Binder Variants Against a PRD Domain-Containing Protein

The target is a PRD domain-containing protein from Helcococcus kunzii, and the sequence shown may be one domain of it.

Target sequence: MMKERLEILLNSGVITQDIYDYSYKIYKKYFEKEEFNKDKVNIFITHLAMSLKRINEGDIIDKLDEDVYTQVKNSEVFYEALRFSKMIVNDLDVDIPNNEEEYLILHLGNILLERK

Starting binder sequence: MGKVEKYAEIILKLAKAGNYNEALRFLWKKVPPKLRISVAKRVIDELKSEGDKSEEIKKFIEQVEILKEVAGLSYFYYKGYKFSDFFKFSLNQ

Co-folded model of the target and the binder:
């Protein structure tokens, strides 16, 4: 299922092999054996792959809305989401700009709020 | 016929000929980024409106849905997001 999703992106030319490998590695390490909501995990891993693509291409997106991120910081899951994000970013060995990391934290917080 | 319809017809022709990967590559590489969501939606709607569908076409519809989702992610987060939508999105998924 996750492998098939990433293969579609790879074979369609959306992502490169390196991004496929990084994204699948993160999925297997942190998500595959956990009881997280599968749809939310699919969204996060797809977002991670697209984030890595943008970073590799030097494509800069708008910063996450300040009011939205303030609400994320005030949520009960913020520090867990922040720690989770730092672990993932460290495993990628890629410099993740702050504007991209804020979106990762948002999606990880979304997963943590909705754990099964 | 507009540009969205012309692109969708090319993709449908490729899919009906069994050239599924070519159809997906066309959607991503040849369709302008601003039209990808509309073209993907048109392809999906046309195929779903048909009667009995082969398993290959059903799988192809799922693949186009994934590319449409990815195209939406590329544009959706450019616009920012309200926190109320964040919680609503979490509860509804």
């Amino acid at each position: 299922m996750m492998k098939e999703r990433l293969e579609i992106l790879l074979n369609s030319g959306v992502i490169t092999q390196d991004i496929y490998d990084y994204s699948y590695k993160i999925y297997k390490k942190y998500f595959e054996k956990e009881e997280f909501n599968k749809d939310k995990v699919n969204i996060f891993i797809t977002h991670l792959a697209m984030s890595l693509k943008r970073i590799n291409e030097g494509d800069i997106i708008d910063k996450l809305d300040e009011d939205v991120y303030t609400q994320v910081k005030n949520s009960e899951v913020f520090y867990e989401a922040l720690r989770f994000s730092k672990m993932i970013v460290n495993d990628l060995d890629v410099d993740i700009p702050n504007n991209e990391e804020e979106y990762l934290i948002l999606h990880l917080g979304n997963i943590l709020l909705e754990r099964k | 016929m507009g540009k969205v319809e012309k692109y969708a017809e090319i993709i449908l022709k490729l899919a009906k000929a069994g050239n599924y990967n070519e159809a997906l590559r066309f959607l991503w590489k040849k369709v302008p980024p601003k039209l990808r969501i509309s073209v993907a939606k048109r392809v999906i709607d046309e195929l779903k409106s048909e009667g009995d569908k082969s398993e290959e076409i059903k799988k192809f519809i799922e693949q186009v849905e994934i590319l449409k989702e990815v195209a939406g992610l590329s544009y959706f987060y450019y616009k920012g997001y309200k926190f109320s939508d964040f919680f609503k999105f979490s509860l509804n998924q």

Everything that follows, structures and binding outcomes alike, is computed from models of the binder and target together, and nothing here is measured.

1. The first variant puts glutamine in place of Phe86, on the binder's helix 5. In the parent sequence, here the starting binder, Phe86 packs against Leu106 and Asn110 of the target. The glutamine variant is predicted to be no different from the parent in binding, so the parent sequence stays as it is. Gln86 makes no lasting contact with the target. Since those contacts vanish at no predicted cost, the phenylalanine probably contributes little in this setting.

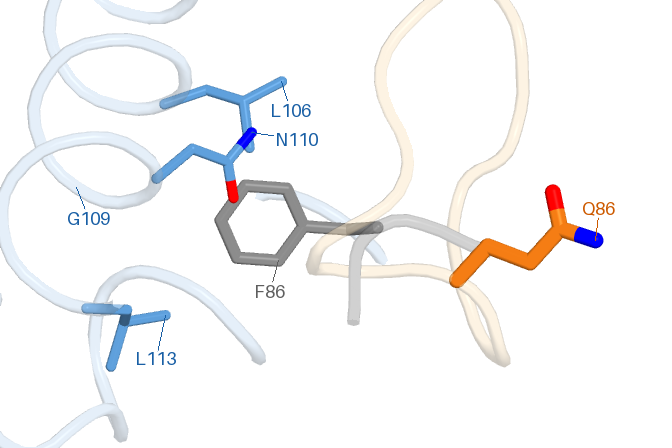
Glutamine in place of Phe86, with the old side chain in gray, the new one in orange, and target residues Leu106, Gly109, Asn110 and Leu113 in blue. Each close-up shows one of several predicted models, with close polar atoms joined by dashes; the text counts only contacts that most of the models share.

2. The next variant carries three substitutions: histidine in place of Leu73 at the end of helix 4, proline in place of Phe76, and serine in place of Tyr77, the last two in the loop that follows. Leu73 packs on target Thr46. Phe76 has no steady partner, while Tyr77 packs on target His47 and Tyr103 and hydrogen-bonds to His107. With all three in place, binding is expected to increase relative to the parent, and this variant becomes the new parent sequence. His73 now packs on Thr46, His47 and Met50, with a hydrogen bond to His47, and its backbone bonds to Arg54. Pro76 packs on His47, Ile61 and Tyr103. Ser77 touches nothing, but the binder's Tyr78 takes up Leu64, Tyr103 and a hydrogen bond to His107. The whole pose shifts, so the gain belongs to the set. One plausible contribution is that histidine can both pack and hydrogen-bond, where leucine can only pack.

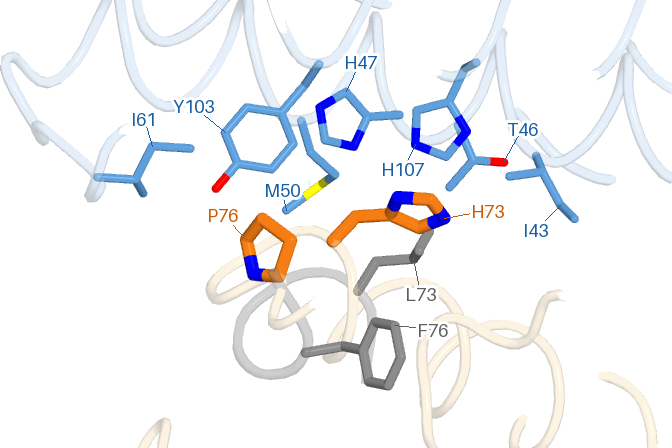
Histidine in place of Leu73 and proline in place of Phe76, near target residues Ile43, Thr46, His47, Met50, Ile61, Tyr103 and His107.

3. Now valine in place of Phe83, in the loop before helix 5. Phe83 packs on target Gln71, and its backbone hydrogen-bonds to the same residue. The target is predicted to associate less readily with this variant than with the parent, which is kept. Yet Val83 holds the backbone bond, still packs on Gln71, and adds Val72. The contacts do not explain the decline.

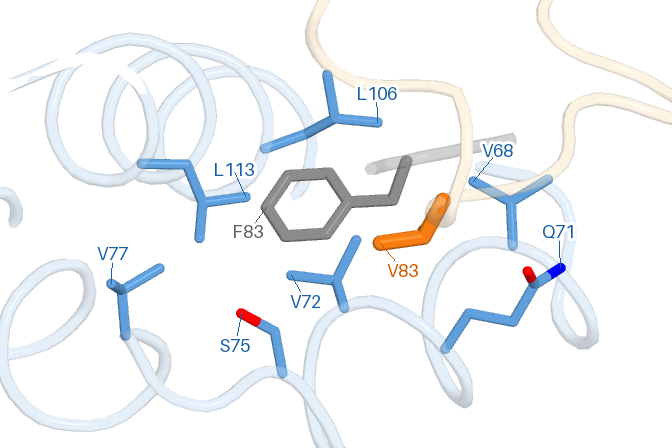
Valine in place of Phe83, with target residues Val68, Gln71, Val72, Ser75, Val77, Leu106 and Leu113.

4. We move to helix 2, with histidine in place of Arg25. The arginine side chain hydrogen-bonds to the backbone of target Asn11 and packs on Ser12. If this substitution is introduced, the predicted verdict for binding is impairment, and the parent sequence is unchanged. His25 only grazes Ser12, and the bond to Asn11 is gone. Elsewhere, the binder's Tyr78 no longer packs on His107. The likely reason is that the shorter histidine fails to replace arginine's hydrogen bond.

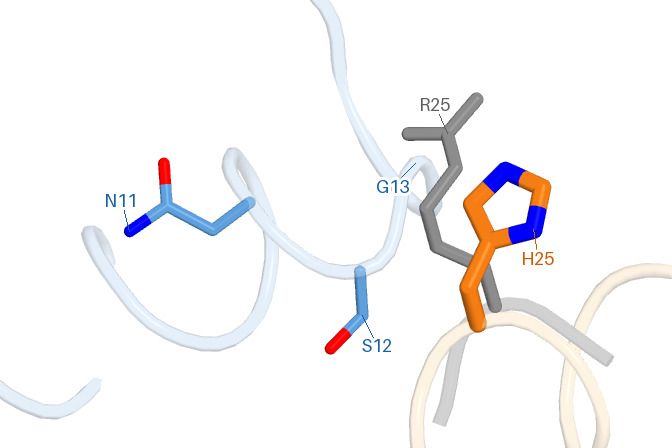
Histidine in place of Arg25, beside target residues Asn11, Ser12 and Gly13.

5. This variant has isoleucine in place of Trp28 on helix 2 and serine in place of Phe89 on helix 5. Trp28 packs on target Val14 and Met50, whereas Phe89 has no steady contact. The variant is predicted to be a far weaker binder than the parent, which is retained. Ile28 keeps Val14 but loses Met50, Ser89 remains without a partner, and the binder's Arg25 stops packing on Ser12. The smaller, non-aromatic side chain may simply cover too little of the target, although the two substitutions cannot be separated here.

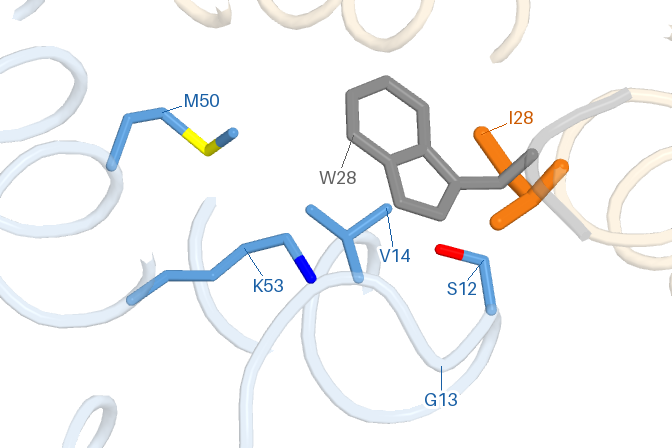
Isoleucine in place of Trp28, with target residues Ser12, Gly13, Val14, Met50 and Lys53.

6. Back at position 25, methionine stands in place of Arg25, together with aspartate in place of Lys82 and aspartate in place of Ser84, both in the loop before helix 5. Arg25 makes its bond to the Asn11 backbone and packs on Ser12, Lys82 makes only slight contact with target Gln71, and Ser84 makes none. With this variant, binding is expected to decrease sharply relative to the parent, which carries on. Met25 still packs on Ser12 but has no hydrogen bond to Asn11, and neither aspartate finds a steady contact. The lost polar contact is a reasonable suspect, but the new negative charges may also matter.

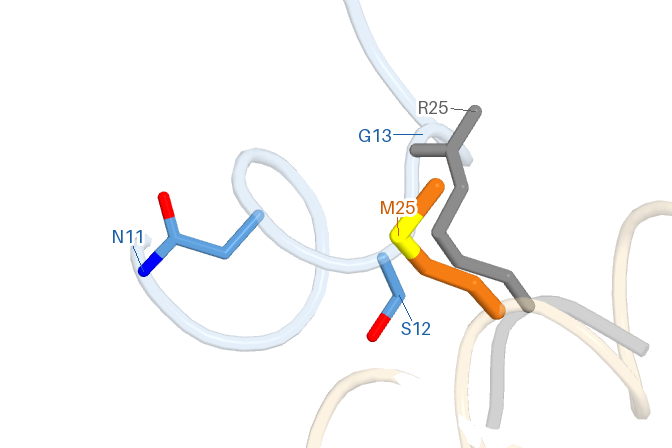
Methionine in place of Arg25, with target residues Asn11, Ser12 and Gly13.

7. A related variant has leucine in place of Arg25 and glutamine in place of Lys82. The parent contacts are the same: the arginine's bond to the Asn11 backbone and packing on Ser12, and the lysine's faint touch on Gln71. The target is predicted to associate far less readily with this variant, so the parent sequence stands. Leu25 packs on Ser12 without the hydrogen bond, and Gln82 has no lasting contact. As with methionine, a greasy side chain appears unable to stand in for arginine, though the change at 82 may share the blame.

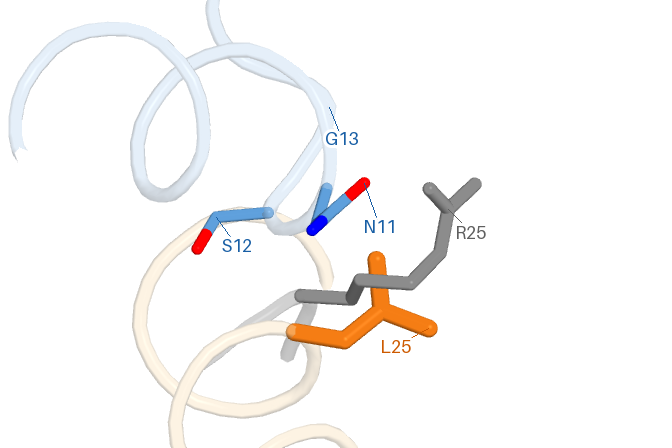
Leucine in place of Arg25, with target residues Asn11, Ser12 and Gly13.

8. Here a single substitution returns us to Trp28, with tyrosine in its place. Trp28 packs on Val14 and Met50 of the target. If tyrosine is introduced, the predicted verdict is severe impairment, and the parent is kept. Tyr28 holds Val14 and picks up Lys53 but loses Met50, while the binder's Phe86 gains packing on His107. Tyrosine is aromatic too, so aromaticity alone seems insufficient; tryptophan's larger surface is the likelier asset.

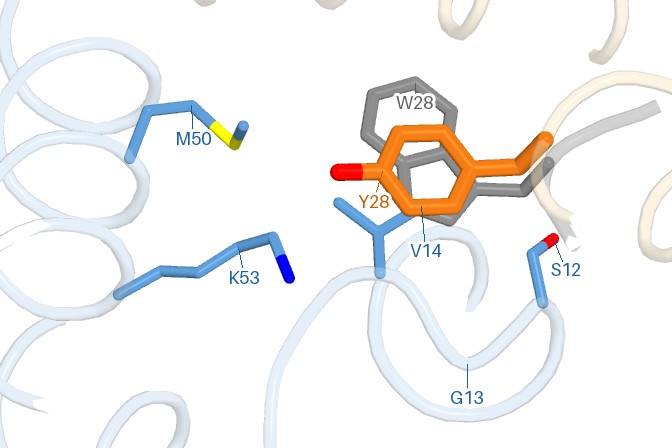
Tyrosine in place of Trp28, with target residues Ser12, Gly13, Val14, Met50 and Lys53.

9. Three substitutions come together: valine in place of Leu67 and proline in place of Glu69, both on helix 4, and arginine in place of Ser84 in the loop. Leu67 packs on target Ile8 and Ser12, Glu69 forms a salt bridge with target Arg5, and Ser84 touches nothing. The variant is predicted to be a much weaker binder than the parent, which remains in use. The model settles on no reliable placement, so new contacts cannot be described. Proline tends to disrupt a helix, which may contribute, but the three changes are not separated.

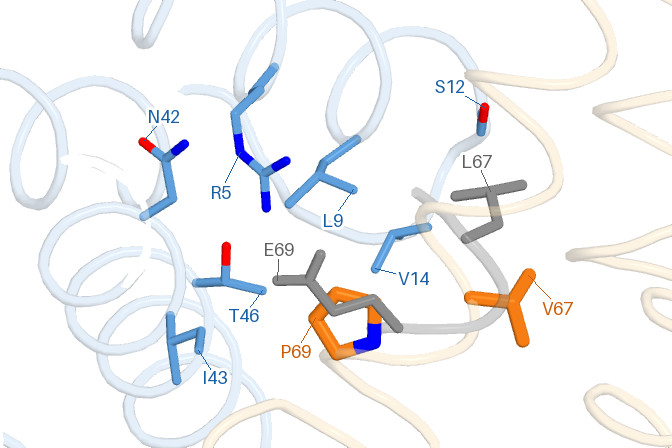
Proline in place of Glu69 and valine in place of Leu67, laid onto the earlier design's pose, with target residues Arg5, Leu9, Ser12, Val14, Asn42, Ile43 and Thr46.

10. This variant has phenylalanine in place of Leu24 on helix 2 and lysine in place of Glu69 on helix 4. Leu24 just brushes target Ser12, and Glu69 holds its salt bridge to Arg5. Once both are considered, binding is expected to fall far below the parent, which is unchanged. Again the model gives no dependable pose from which to read contacts. Lysine would set a positive charge where the parent pairs a negative one with Arg5, a plausible source of trouble, though Phe24 is not excluded.

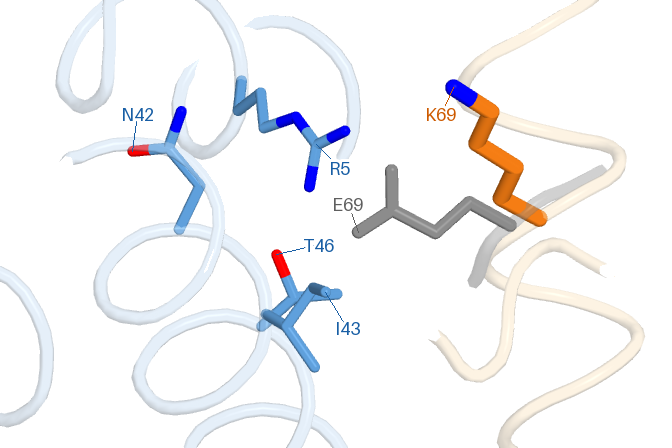
Lysine in place of Glu69, with target residues Arg5, Asn42, Ile43 and Thr46.

11. Next, alanine in place of Val70, on helix 4. Val70 packs on target Leu9, Thr46 and Met50. The target is predicted to associate far more readily with this variant, which becomes the new parent sequence. Ala70 itself keeps only Met50. Around it, the binder's Ile66 gains Leu9, and Glu69 both packs on and hydrogen-bonds to Thr46, while Tyr78 loses its packing on His107. The smaller side chain may leave room for its neighbors to settle closer.

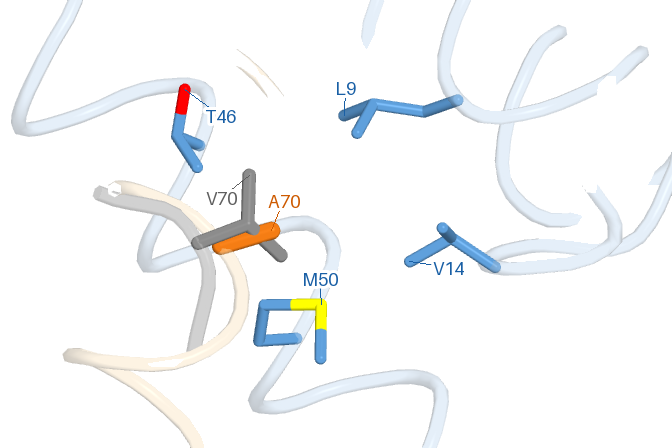
Alanine in place of Val70, with target residues Leu9, Val14, Thr46 and Met50.

12. Now serine replaces Leu24, tyrosine replaces His73, and leucine replaces Phe87 on helix 5. Leu24 lightly touches target Ile8 and Ser12. His73 packs on Thr46, His47 and Met50, with its side-chain bond to His47 and backbone bond to Arg54. Phe87 packs on Asn110. If all three are introduced, the predicted verdict is impairment, and the alanine-70 parent stays. Ser24 only skims Ser12. Tyr73 adds Ile43 and keeps the backbone bond, but not the bond to His47. Leu87 moves to target Glu114, and Leu67 gains Ile8. Glu69 loses its bond to Thr46, and Ala70 its packing on Met50. Those lost contacts may explain the decline, without showing which substitution is responsible.

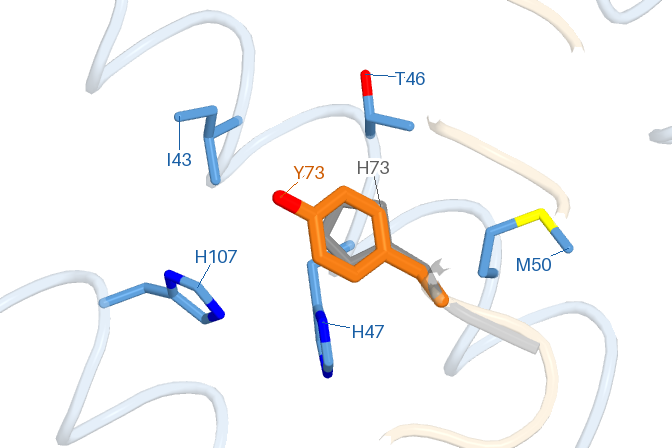
Tyrosine in place of His73, with target residues Ile43, Thr46, His47, Met50 and His107.

13. A small change follows: phenylalanine in place of Tyr81, in the loop. Tyr81 makes slight contact with target Val68 and Gln71. The variant is predicted to be neither stronger nor weaker than the parent, which is retained. Phe81 packs on Val68. The tyrosine's hydroxyl is probably not important here.

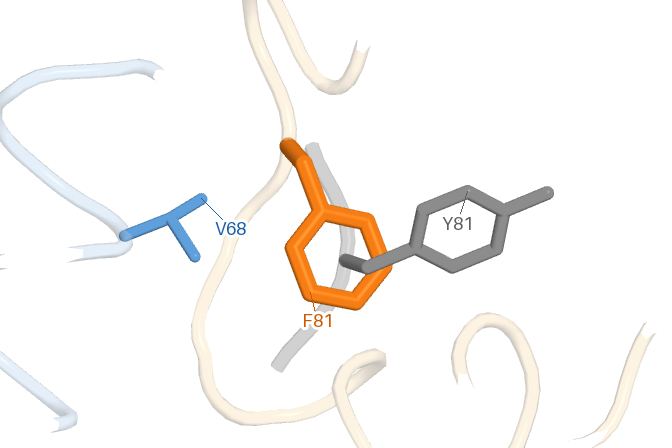
Phenylalanine in place of Tyr81, with target residue Val68.

14. At position 70 we now try serine in place of Ala70, alongside tyrosine in place of Leu91 on helix 5. Ala70 packs on Met50; Leu91 has no steady contact. With this pair, binding is expected to decrease relative to the parent, which is kept. Ser70 makes only light contact with Leu9, Val14, Thr46 and Met50. Tyr91 packs on Ile43 and hydrogen-bonds to His107, but Glu69 loses its packing on Thr46. A polar group may suit this largely nonpolar spot poorly, though Tyr91 could also be at fault.

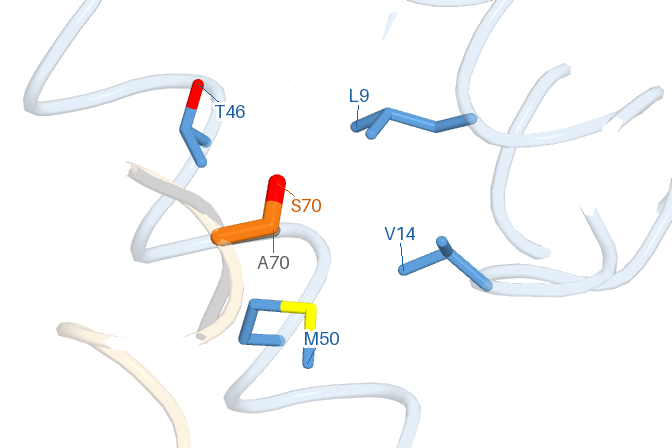
Serine in place of Ala70, with target residues Leu9, Val14, Thr46 and Met50.

15. Position 83 returns, with serine in place of Phe83. In the current parent, this phenylalanine packs on Gln71, Val72, Ser75, Leu106, Gly109 and Leu113, and its backbone bonds to Gln71. The target is predicted to associate with this variant as readily as with the parent, so nothing is carried forward. Ser83 merely brushes His107. The contacts do not explain why so much packing can go without a predicted penalty, particularly as valine fared worse in the earlier parent.

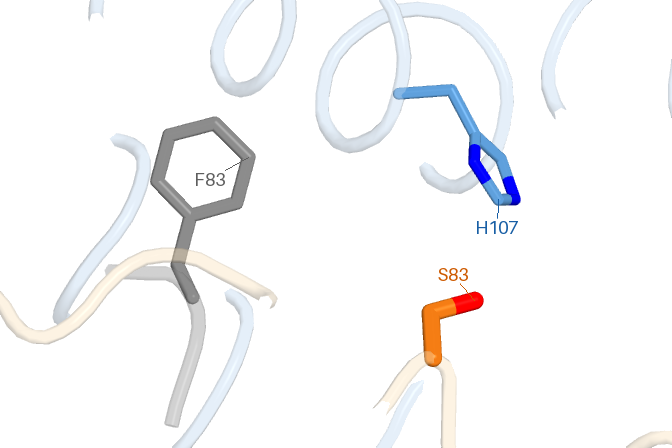
Serine in place of Phe83, with the old binder laid onto the new pose and target residue His107 shown.

16. On helix 5, leucine takes the place of Ser90, which has no steady contact in this parent. If it is introduced, the predicted verdict is no change, and the parent sequence remains. Leu90 packs on target Ile43, and the binder's Phe87 gains Asp39. The added nonpolar contact is apparently worth little here.

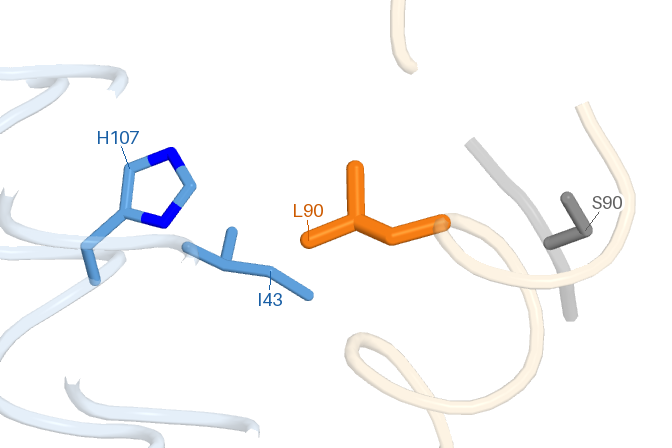
Leucine in place of Ser90, with target residues Ile43 and His107.

17. This variant pairs glutamine in place of Asn21, on helix 2, with glutamine in place of Glu69. Asn21 lightly touches target Asn11 and Ser12. Glu69 has its salt bridge to Arg5 and both packs on and hydrogen-bonds to Thr46. The variant is predicted to be a stronger binder than the parent, and it becomes the new parent sequence. Gln21 packs on Asn11, bonds to its backbone, and also bonds to Ser12. Gln69 hydrogen-bonds to Arg5 and Thr46 and packs on Ile43 and Thr46. Elsewhere, Tyr75 gains a bond to Asp59, while His73 loses its packing on Thr46. Glutamine's extra length at 21 may help it reach these partners, but the gain is shared by the pair.

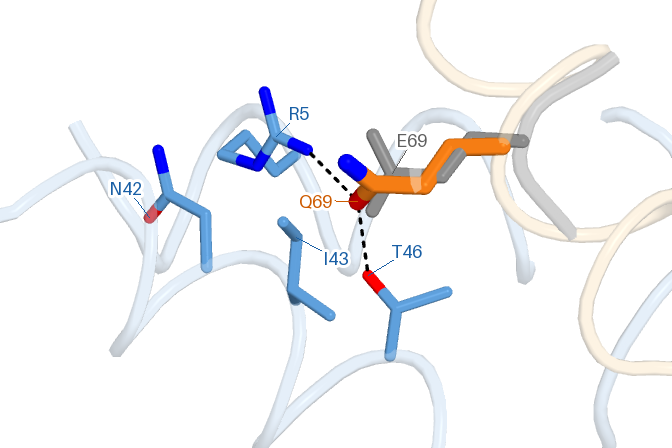
Glutamine in place of Glu69, with target residues Arg5, Asn42, Ile43 and Thr46.

18. Finally, serine replaces Gln63 on helix 4, tryptophan replaces Tyr78, and arginine replaces Lys79, the last two in the loop. Gln63 packs on Ile8. Tyr78 packs on Leu64, Tyr103 and Leu106 and hydrogen-bonds to His107. Lys79 barely reaches Asp65. With all three, binding is expected to stay level with the parent, which is not replaced. Ser63 still packs on Ile8, Trp78 only grazes Leu64 and Tyr103, and Arg79 has no steady contact. Leu67 gains Val14, Phe83 trades Val72 and Ser75 for Val68, and Phe86 gains Gln71. These gains may offset what Tyr78 gives up.

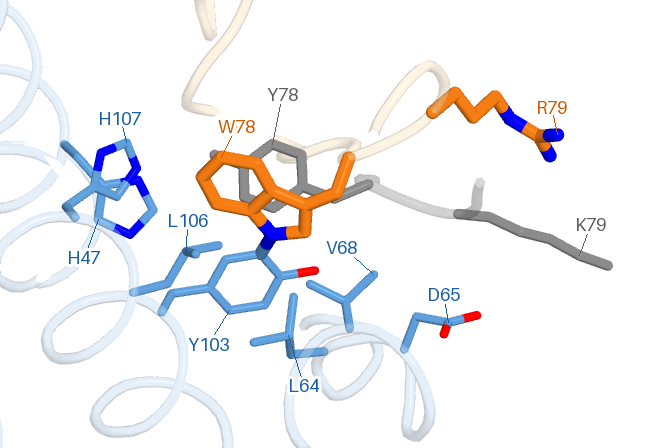
Tryptophan in place of Tyr78 and arginine in place of Lys79, with target residues His47, Leu64, Asp65, Val68, Tyr103, Leu106 and His107.

The overall best is therefore the parent with Gln21, Gln69, Ala70, His73, Pro76 and Ser77, predicted to bind far better than the starting binder.

Final binder sequence: MGKVEKYAEIILKLAKAGNYQEALRFLWKKVPPKLRISVAKRVIDELKSEGDKSEEIKKFIEQVEILKQAAGHSYPSYKGYKFSDFFKFSLNQ

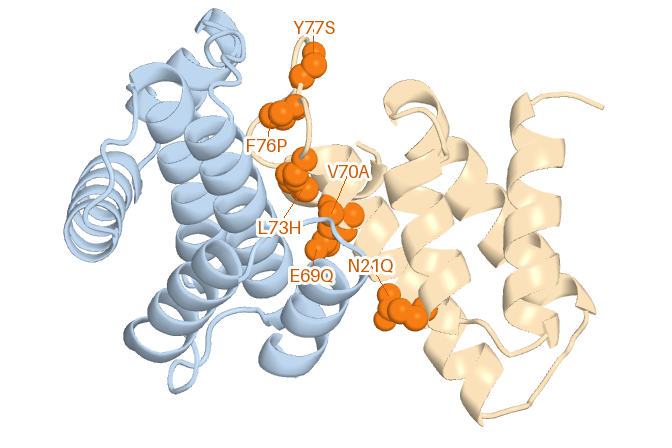
The whole final complex, with the target in pale blue, the binder in pale orange, and side chains that differ from the start as orange spheres.

So what does this target want from a binder? On helix 2, the predictions favor arginine at 25, whose side chain bonds to the Asn11 backbone. Histidine alone is worse, and methionine and leucine fail in company. They favor tryptophan at 28, against Val14 and Met50; even tyrosine is a severe loss. Glutamine at 21 looks useful beside Asn11 and Ser12, though it is tested only with Gln69.

On helix 4, position 70 calls for a small, nonpolar side chain. Alanine clearly beats valine, and serine does worse in a paired test. At 69, a side chain that can hydrogen-bond to Arg5 and Thr46 fits well. Glutamate serves and glutamine may improve on it, while lysine and proline are best avoided, with the caution that neither is tested alone. Histidine at 73 is a sensible choice near His47 and Met50, but its benefit comes bundled with Pro76 and Ser77.

The loop and helix 5 look more forgiving. Phenylalanine at 81 and leucine at 90 are tolerated, as is glutamine at 86 in the starting binder. Tyr78 has many contacts, yet its replacement by tryptophan, in company, brings no predicted loss. Position 83 stays unresolved: serine is tolerated and valine is not, in different parents, so contact there is a poor guide. The predictions favor protecting Arg25, Trp28 and Ala70 first, and exploring the loop and helix 5 afterward.